# Editing a nanobody against an acyl carrier protein

The target is an acyl carrier protein from an uncultured Mailhella species. The nanobody sits against a mostly helical surface, where hydrophobic side chains lie among acidic ones.

Target sequence: MNKEKQVYSLLSDILGKDAEYLKSHASETGLWDSLKRIELVFALEEQFEVTFSPAQIAELKTVQNILDIVGKA

Starting nanobody: EVQLVESGGGQVETGGSLRLSCQASGSPISLYYVAWFRQRPGKEREFVATIFRRDGATTYGSSVKGRFTISRDNAKSTVYLQMNSLKPEDTAVYYCYAFRNRKGSWGQGTQVTVSS

The two are predicted to dock like this:
């Protein structure tokens, strides 16, 4: 499974929204609150072995932000 | 399943200090990503601090940076939050949060009240 599919699977699990909804809303802010943002950071570090800087955590607002970070790893 | 119990809350004067503890049982705290959150009256829970499992790096919410310090003692299966220079706006219920395998567990919370 490519990284993009893995990201959407993870997001769907954590946020409780289906992957197609998340894909069609990839540039939207407001899909998660501050609690969910931290949960996503933990899940992403756990699955992709990436490390988020404090700045990256603060700017983690859209699905596209996540895809950009995971894609560079 | 990990169970978390917070302690160390209480009433303190502005400028004072408190140390919160989060004791883990059922599973070692070393296996988890751990964070502190707080909930002020009428507000949503807000992030306070985390210590990352992989490298031990710490990150803080902007309102507490420089005043609060998170630490972990794996031998005691305990996470701490040292809170210095407390302000009335720090009054909240403080929650310990542990995360692993896409699932989070919360403690019951401990009340911190900072008086003027």
């Amino acid at each position: 499974m490519n990284k993009e599919k893995q990201v959407y699977s993870l997001l769907s699990d954590i946020l409780g929204k289906d992957a197609e909804y998340l894909k069609s809303h990839a540039s939207e802010t407001g899909l998660w609150d501050s609690l969910k943002r931290i949960e996503l950071v933990f899940a992403l570090e756990e699955q992709f072995e990436v490390t988020f800087s404090p700045a990256q955590i603060a700017e983690l607002k859209t699905v596209q932000n996540i895809l950009d970070i995971v894609g560079k790893a | 399943e990990v169970q978390l119990v917070e302690s160390g809350g209480g009433q303190v004067e502005t400028g004072g200090s408190l140390r919160l503890s989060c004791q883990a049982s059922g599973s070692p705290i070393s296996l988890y990503y751990v964070a502190w959150f707080r909930q002020r009256p009428g507000k949503e829970r807000e992030f306070v601090a985390t210590i990352f499992r992989r490298d031990g790096a710490t990150t803080y919410g902007s309102s507490v940076k420089g005043r609060f310090t998170i630490s972990r003692d794996n031998a005691k299966s305990t996470v701490y939050l040292q809170m210095n220079s407390l302000k009335p706006e720090d009054t909240a219920v403080y929650y310990c949060y542990a995360f692993r395998n896409r699932k989070g567990s919360w403690g019951q919370g401990t009340q911190v009240t900072v008086s003027s």

Residues are numbered sequentially along each chain, without an antibody numbering scheme. Every structure and change in binding here is computed, and none has been checked by measurement. Each candidate is built on the current lead, the best design so far, and compared with it.

## Y33W + R100P

The nanobody bearing Y33W + R100P is predicted to underperform the starting design. In CDR1, Y33 lies against target F42, E45 and E46, while R100 in CDR3 only grazes target E46. The candidate has no reliable pose, so added bulk and a stiffened loop are both possible causes.

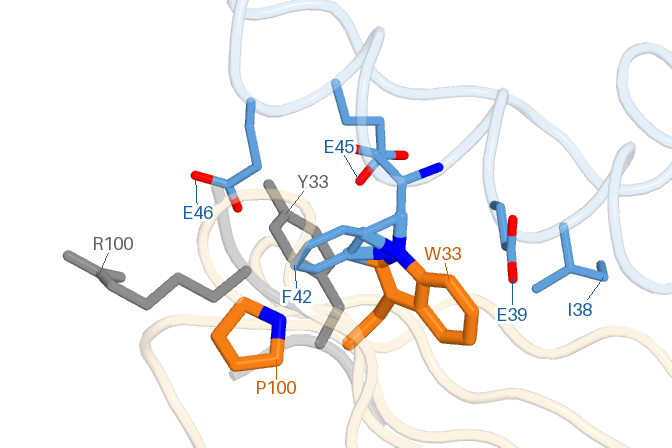
Y33W + R100P near target F42, E45 and E46, with old side chains gray, new ones orange and target residues blue. Dashes in these pictures mark polar contacts in a single prediction; some don't hold up in repeat predictions, and the text doesn't count them.

## N101W

With N101W introduced, predicted affinity holds about steady. This CDR3 position hydrogen-bonds to target E46 through the backbone both before and after, which may explain why a much larger side chain matters little. Binder R100 gains a salt bridge to target E46, without clear benefit.

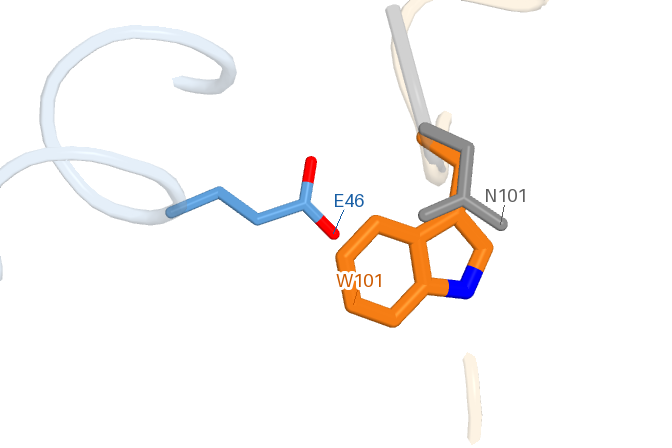
N101W beside target E46.

## F99V

If F99V is applied, binding is expected to go down. The CDR3 phenylalanine reaches target I14, E39, F42 and A43, whereas valine keeps only F42. It is probably too short to cover this patch.

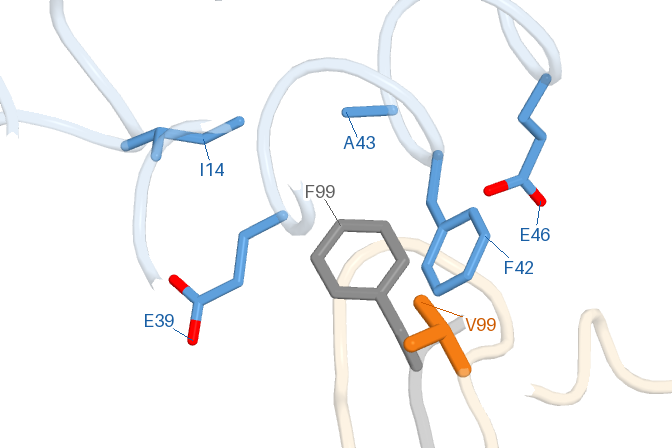
F99V with target I14, E39, F42 and A43.

## Y97L + F99L

The candidate bearing Y97L + F99L falls behind the current lead in the predictions. It removes two CDR3 rings that touch target E39 and F42, along with the hydroxyl through which Y97 can bond to E39. No dependable pose emerges, and this pair alone cannot show which edit matters.

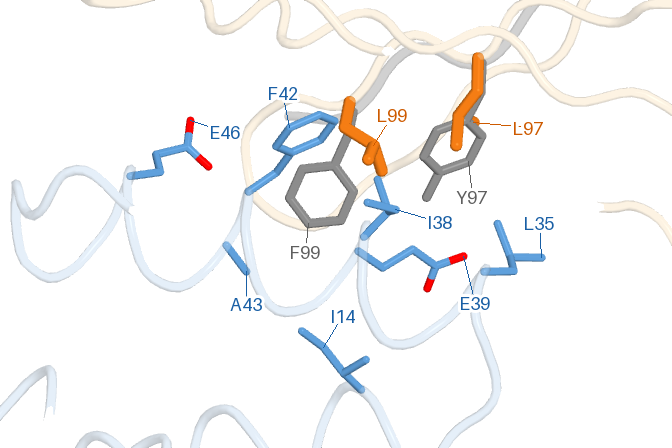
Y97L + F99L near target E39, F42 and A43.

## Y97F

With Y97F introduced, computed affinity stays about level. The hydrogen bond to target E39 goes, but the ring still meets target E39 and F42 and now touches L35. That bond appears dispensable here.

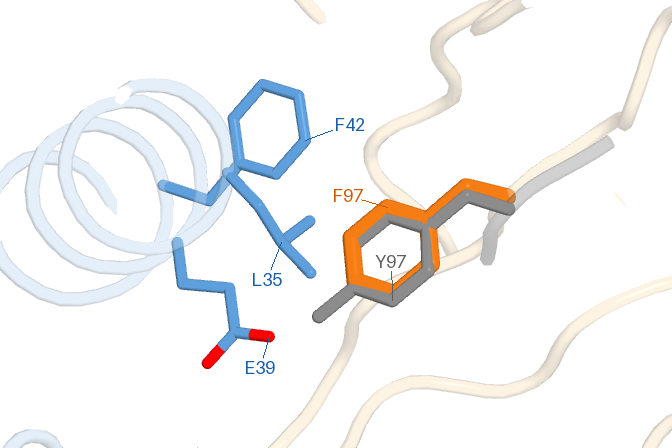
Y97F with target L35, E39 and F42.

## R54L + T59N

If R54L + T59N is applied to CDR2, binding is expected to stay roughly flat. Leucine gives up the arginine's contact with target E49, while asparagine touches target P54 as threonine did. Neither original side chain seems essential, though opposing effects could cancel.

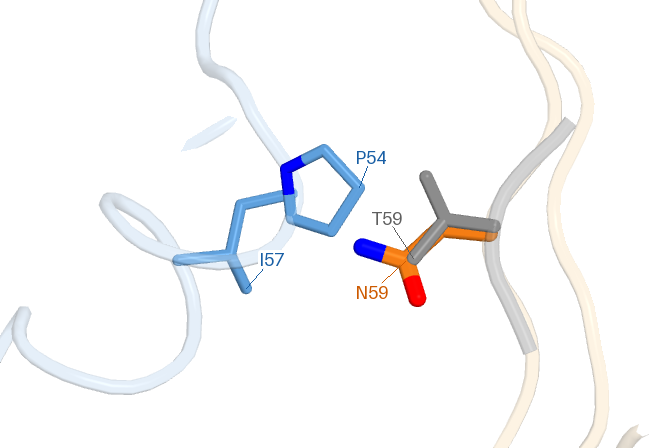
T59N beside target P54 and I57.

## T50L + R102D

The nanobody bearing T50L + R102D is predicted to do far worse than the current lead. T50 in CDR2 rests on target F42. R102 in CDR3 touches target L10 and I14, forms a salt bridge with D13 and hydrogen-bonds to Q47.

Aspartate could be repelled by target D13, and leucine could crowd target F42. With two edits and no trustworthy pose, both explanations remain guesses.

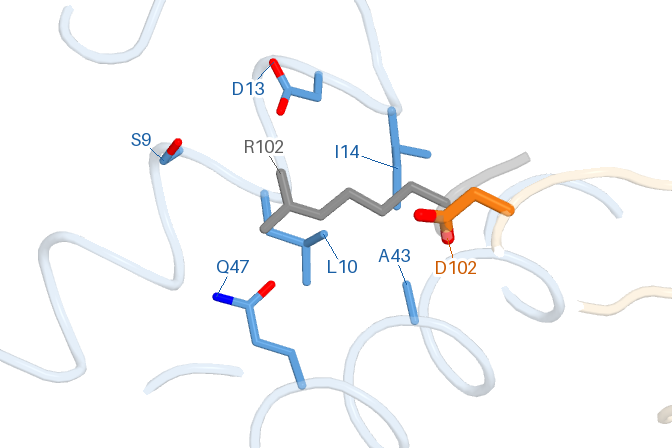
R102D near target L10, D13, I14 and Q47.

## R102K

With R102K introduced, predicted affinity barely moves. Lysine keeps the salt bridge to target D13 and the contact with L10, losing I14 and Q47 but adding a backbone hydrogen bond to E46. A positive charge on a long side chain may be what counts.

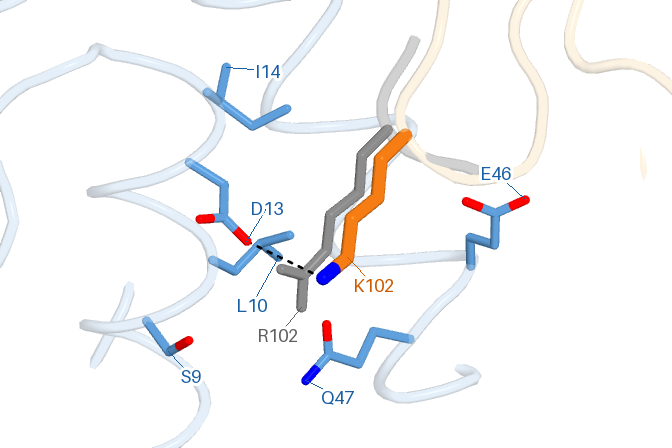
R102K with target L10, D13, E46 and Q47.

## F99L

If F99L is applied alone, binding is expected to weaken. The ring's contacts with target I14, E39, F42 and A43 give way to an uncertain pose. Together with valine, this suggests that hydrophobicity is not enough and a broad, flat ring fits better. It could also account for the Y97L + F99L result.

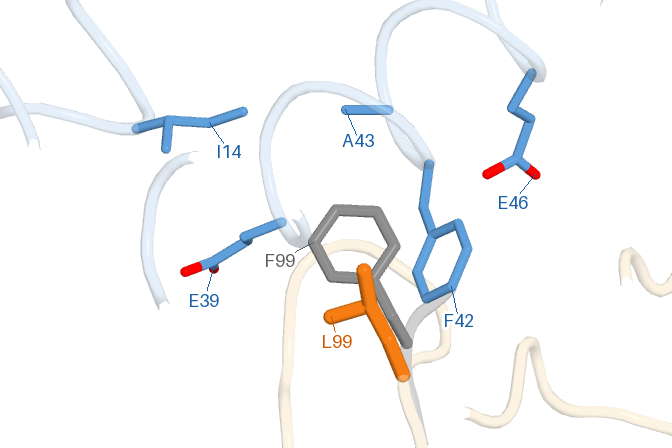
F99L near target I14, E39, F42 and A43.

## Y33N

The candidate bearing Y33N is predicted to outperform the current lead, and it takes over. Asparagine keeps the contact with target F42 and hydrogen-bonds to E45, where tyrosine simply leaned on E45 and E46. Binder R54 gains a salt bridge to target E45, and binder F99 reaches target E46. A small polar group may suit this acidic edge better than a ring.

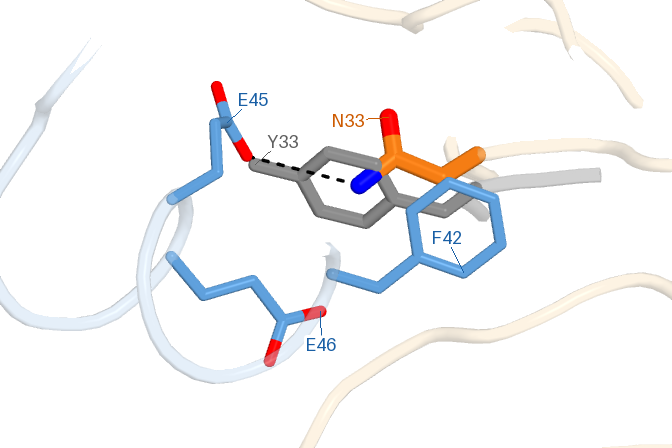
Y33N with target F42, E45 and E46.

## F99Y

With F99Y introduced, computed affinity is essentially unchanged, so the edit is set aside. Tyrosine retains target E39, F42 and A43 but not E46, consistent with either ring fitting here. Neighboring binder Y97 loses its hold on target E39, hydrogen bond included.

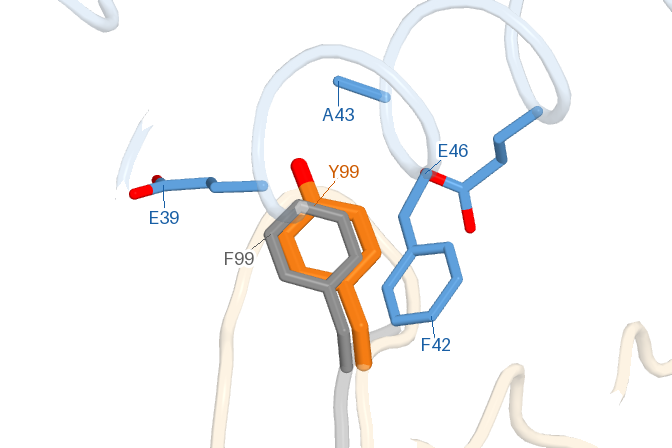
F99Y with target E39, F42, A43 and E46.

## T59F

If T59F is applied, binding is expected to go up, and this candidate becomes the current lead. Threonine touches target P54 and I57 in the Y33N design, and phenylalanine extends to A58. Covering more of this nonpolar patch probably outweighs the losses, which include the salt bridge from binder R54 to target E45.

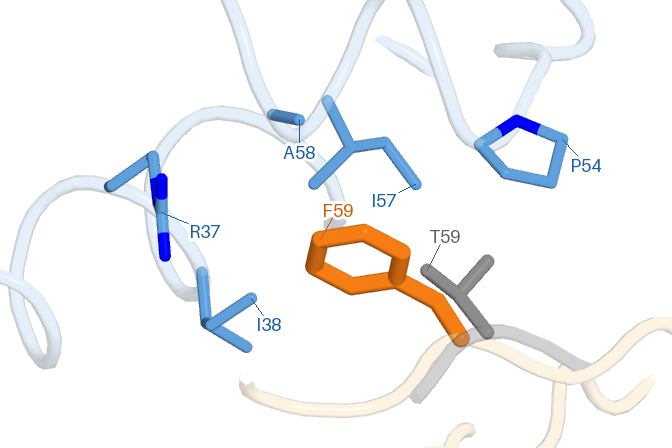
T59F with target P54, I57 and A58.

## V34T

The nanobody bearing V34T is predicted to perform like the current lead. Both side chains at this CDR1 position hardly reach target F42, so the added hydroxyl probably has little to act on.

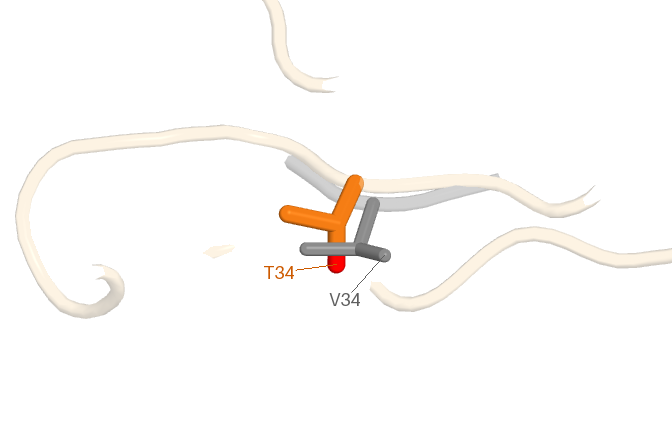
V34T, with no target residue close enough to be drawn.

## F59Y

With F59Y introduced, predicted affinity remains about the same. The ring stays on target P54 and I57 and trades A58 for I38. The hydroxyl finds no hydrogen-bond partner on the target, and phenylalanine stays.

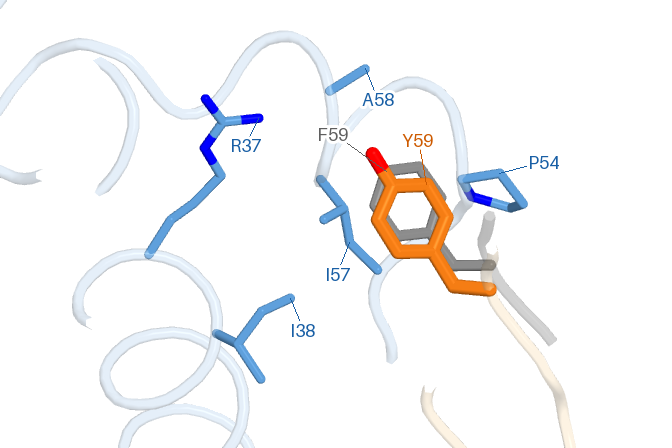
F59Y with target I38, P54, I57 and A58.

## F59W + N101H

If F59W + N101H is applied, binding is expected to drop. Tryptophan meets target I38, P54 and I57, just as tyrosine does, and histidine preserves the backbone bond to target E46. Binder F52 loses target E45, but other contacts form. These shifts don't clearly explain the drop, and neither edit is tested alone.

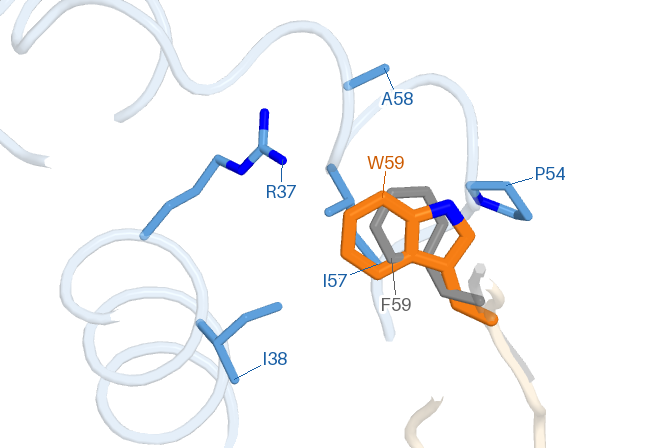
F59W with target I38, P54, I57 and A58.

## Y97A + F99Y

The candidate bearing Y97A + F99Y beats the current lead in the predictions and replaces it. Alanine withdraws from target E39 and F42. Y99 takes over the hydrogen bond to E39 and lies against both residues, leaving target A43 and E46. Binder F47 gains target S34, while binder N33 loses its bond to target E45.

F99Y alone made little difference on an earlier lead, so removing the neighboring ring may let Y99 settle better. Y97A is never tested alone, and the credit belongs to the pair.

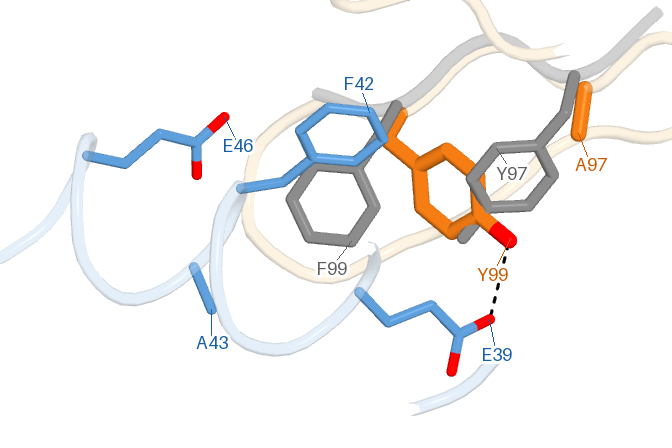
Y97A + F99Y with target E39, F42, A43 and E46.

## F52Y

With F52Y introduced, predicted affinity falls sharply. In CDR2, F52 nestles among target V41, F42, E45 and I57. Tyrosine keeps V41 and F42 but swaps the other two for T51, and binder F59 loses target A58. This largely nonpolar pocket may have no room for a hydroxyl, forcing the ring to shift.

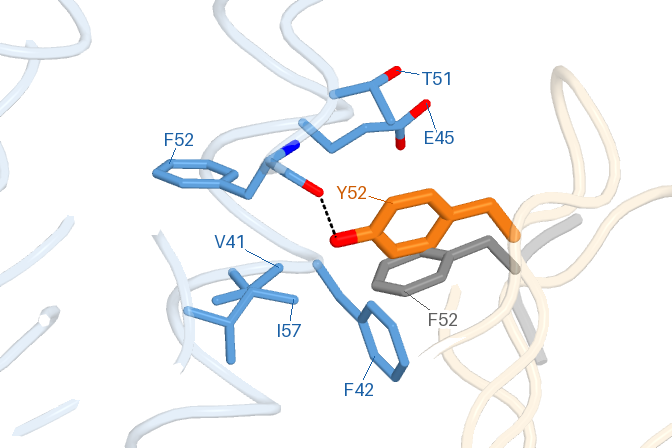
F52Y with target V41, F42, E45, T51 and I57.

## What this target wants from a binder

The best design carries Y33N + T59F + Y97A + F99Y. It is predicted to bind far better than the start, with a confidently modelled interface.

Final nanobody: EVQLVESGGGQVETGGSLRLSCQASGSPISLYNVAWFRQRPGKEREFVATIFRRDGATFYGSSVKGRFTISRDNAKSTVYLQMNSLKPEDTAVYYCAAYRNRKGSWGQGTQVTVSS

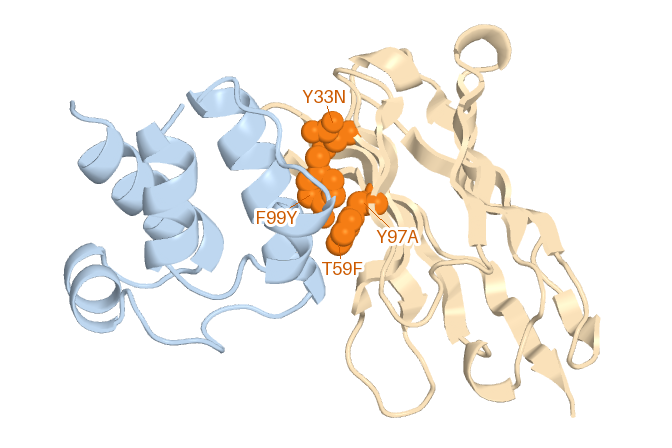
The final complex, with the target pale blue, the binder pale orange and the side chains that differ from the start as orange spheres.

The interface centers on target F42, which binder N33, A35, T50, F52 and Y99 surround. Framework residues F37, R45, F47 and W106 cover target L35 and I38 between them, though no edit tests them.

The predictions favor rings at three binder positions: phenylalanine at 52, phenylalanine or tyrosine at 59 over target P54 and I57, and an aromatic at 99, best as tyrosine facing target E39 with alanine at 97. Along the acidic edges, they favor a small polar asparagine at binder position 33 and arginine or lysine at 102, opposite target D13. Position 101 contributes through its backbone and accepts tryptophan.

They argue against tyrosine at binder position 52 and valine or leucine at 99. Y33W + R100P, T50L + R102D and F59W + N101H are also disfavored, but the evidence applies only to each pair.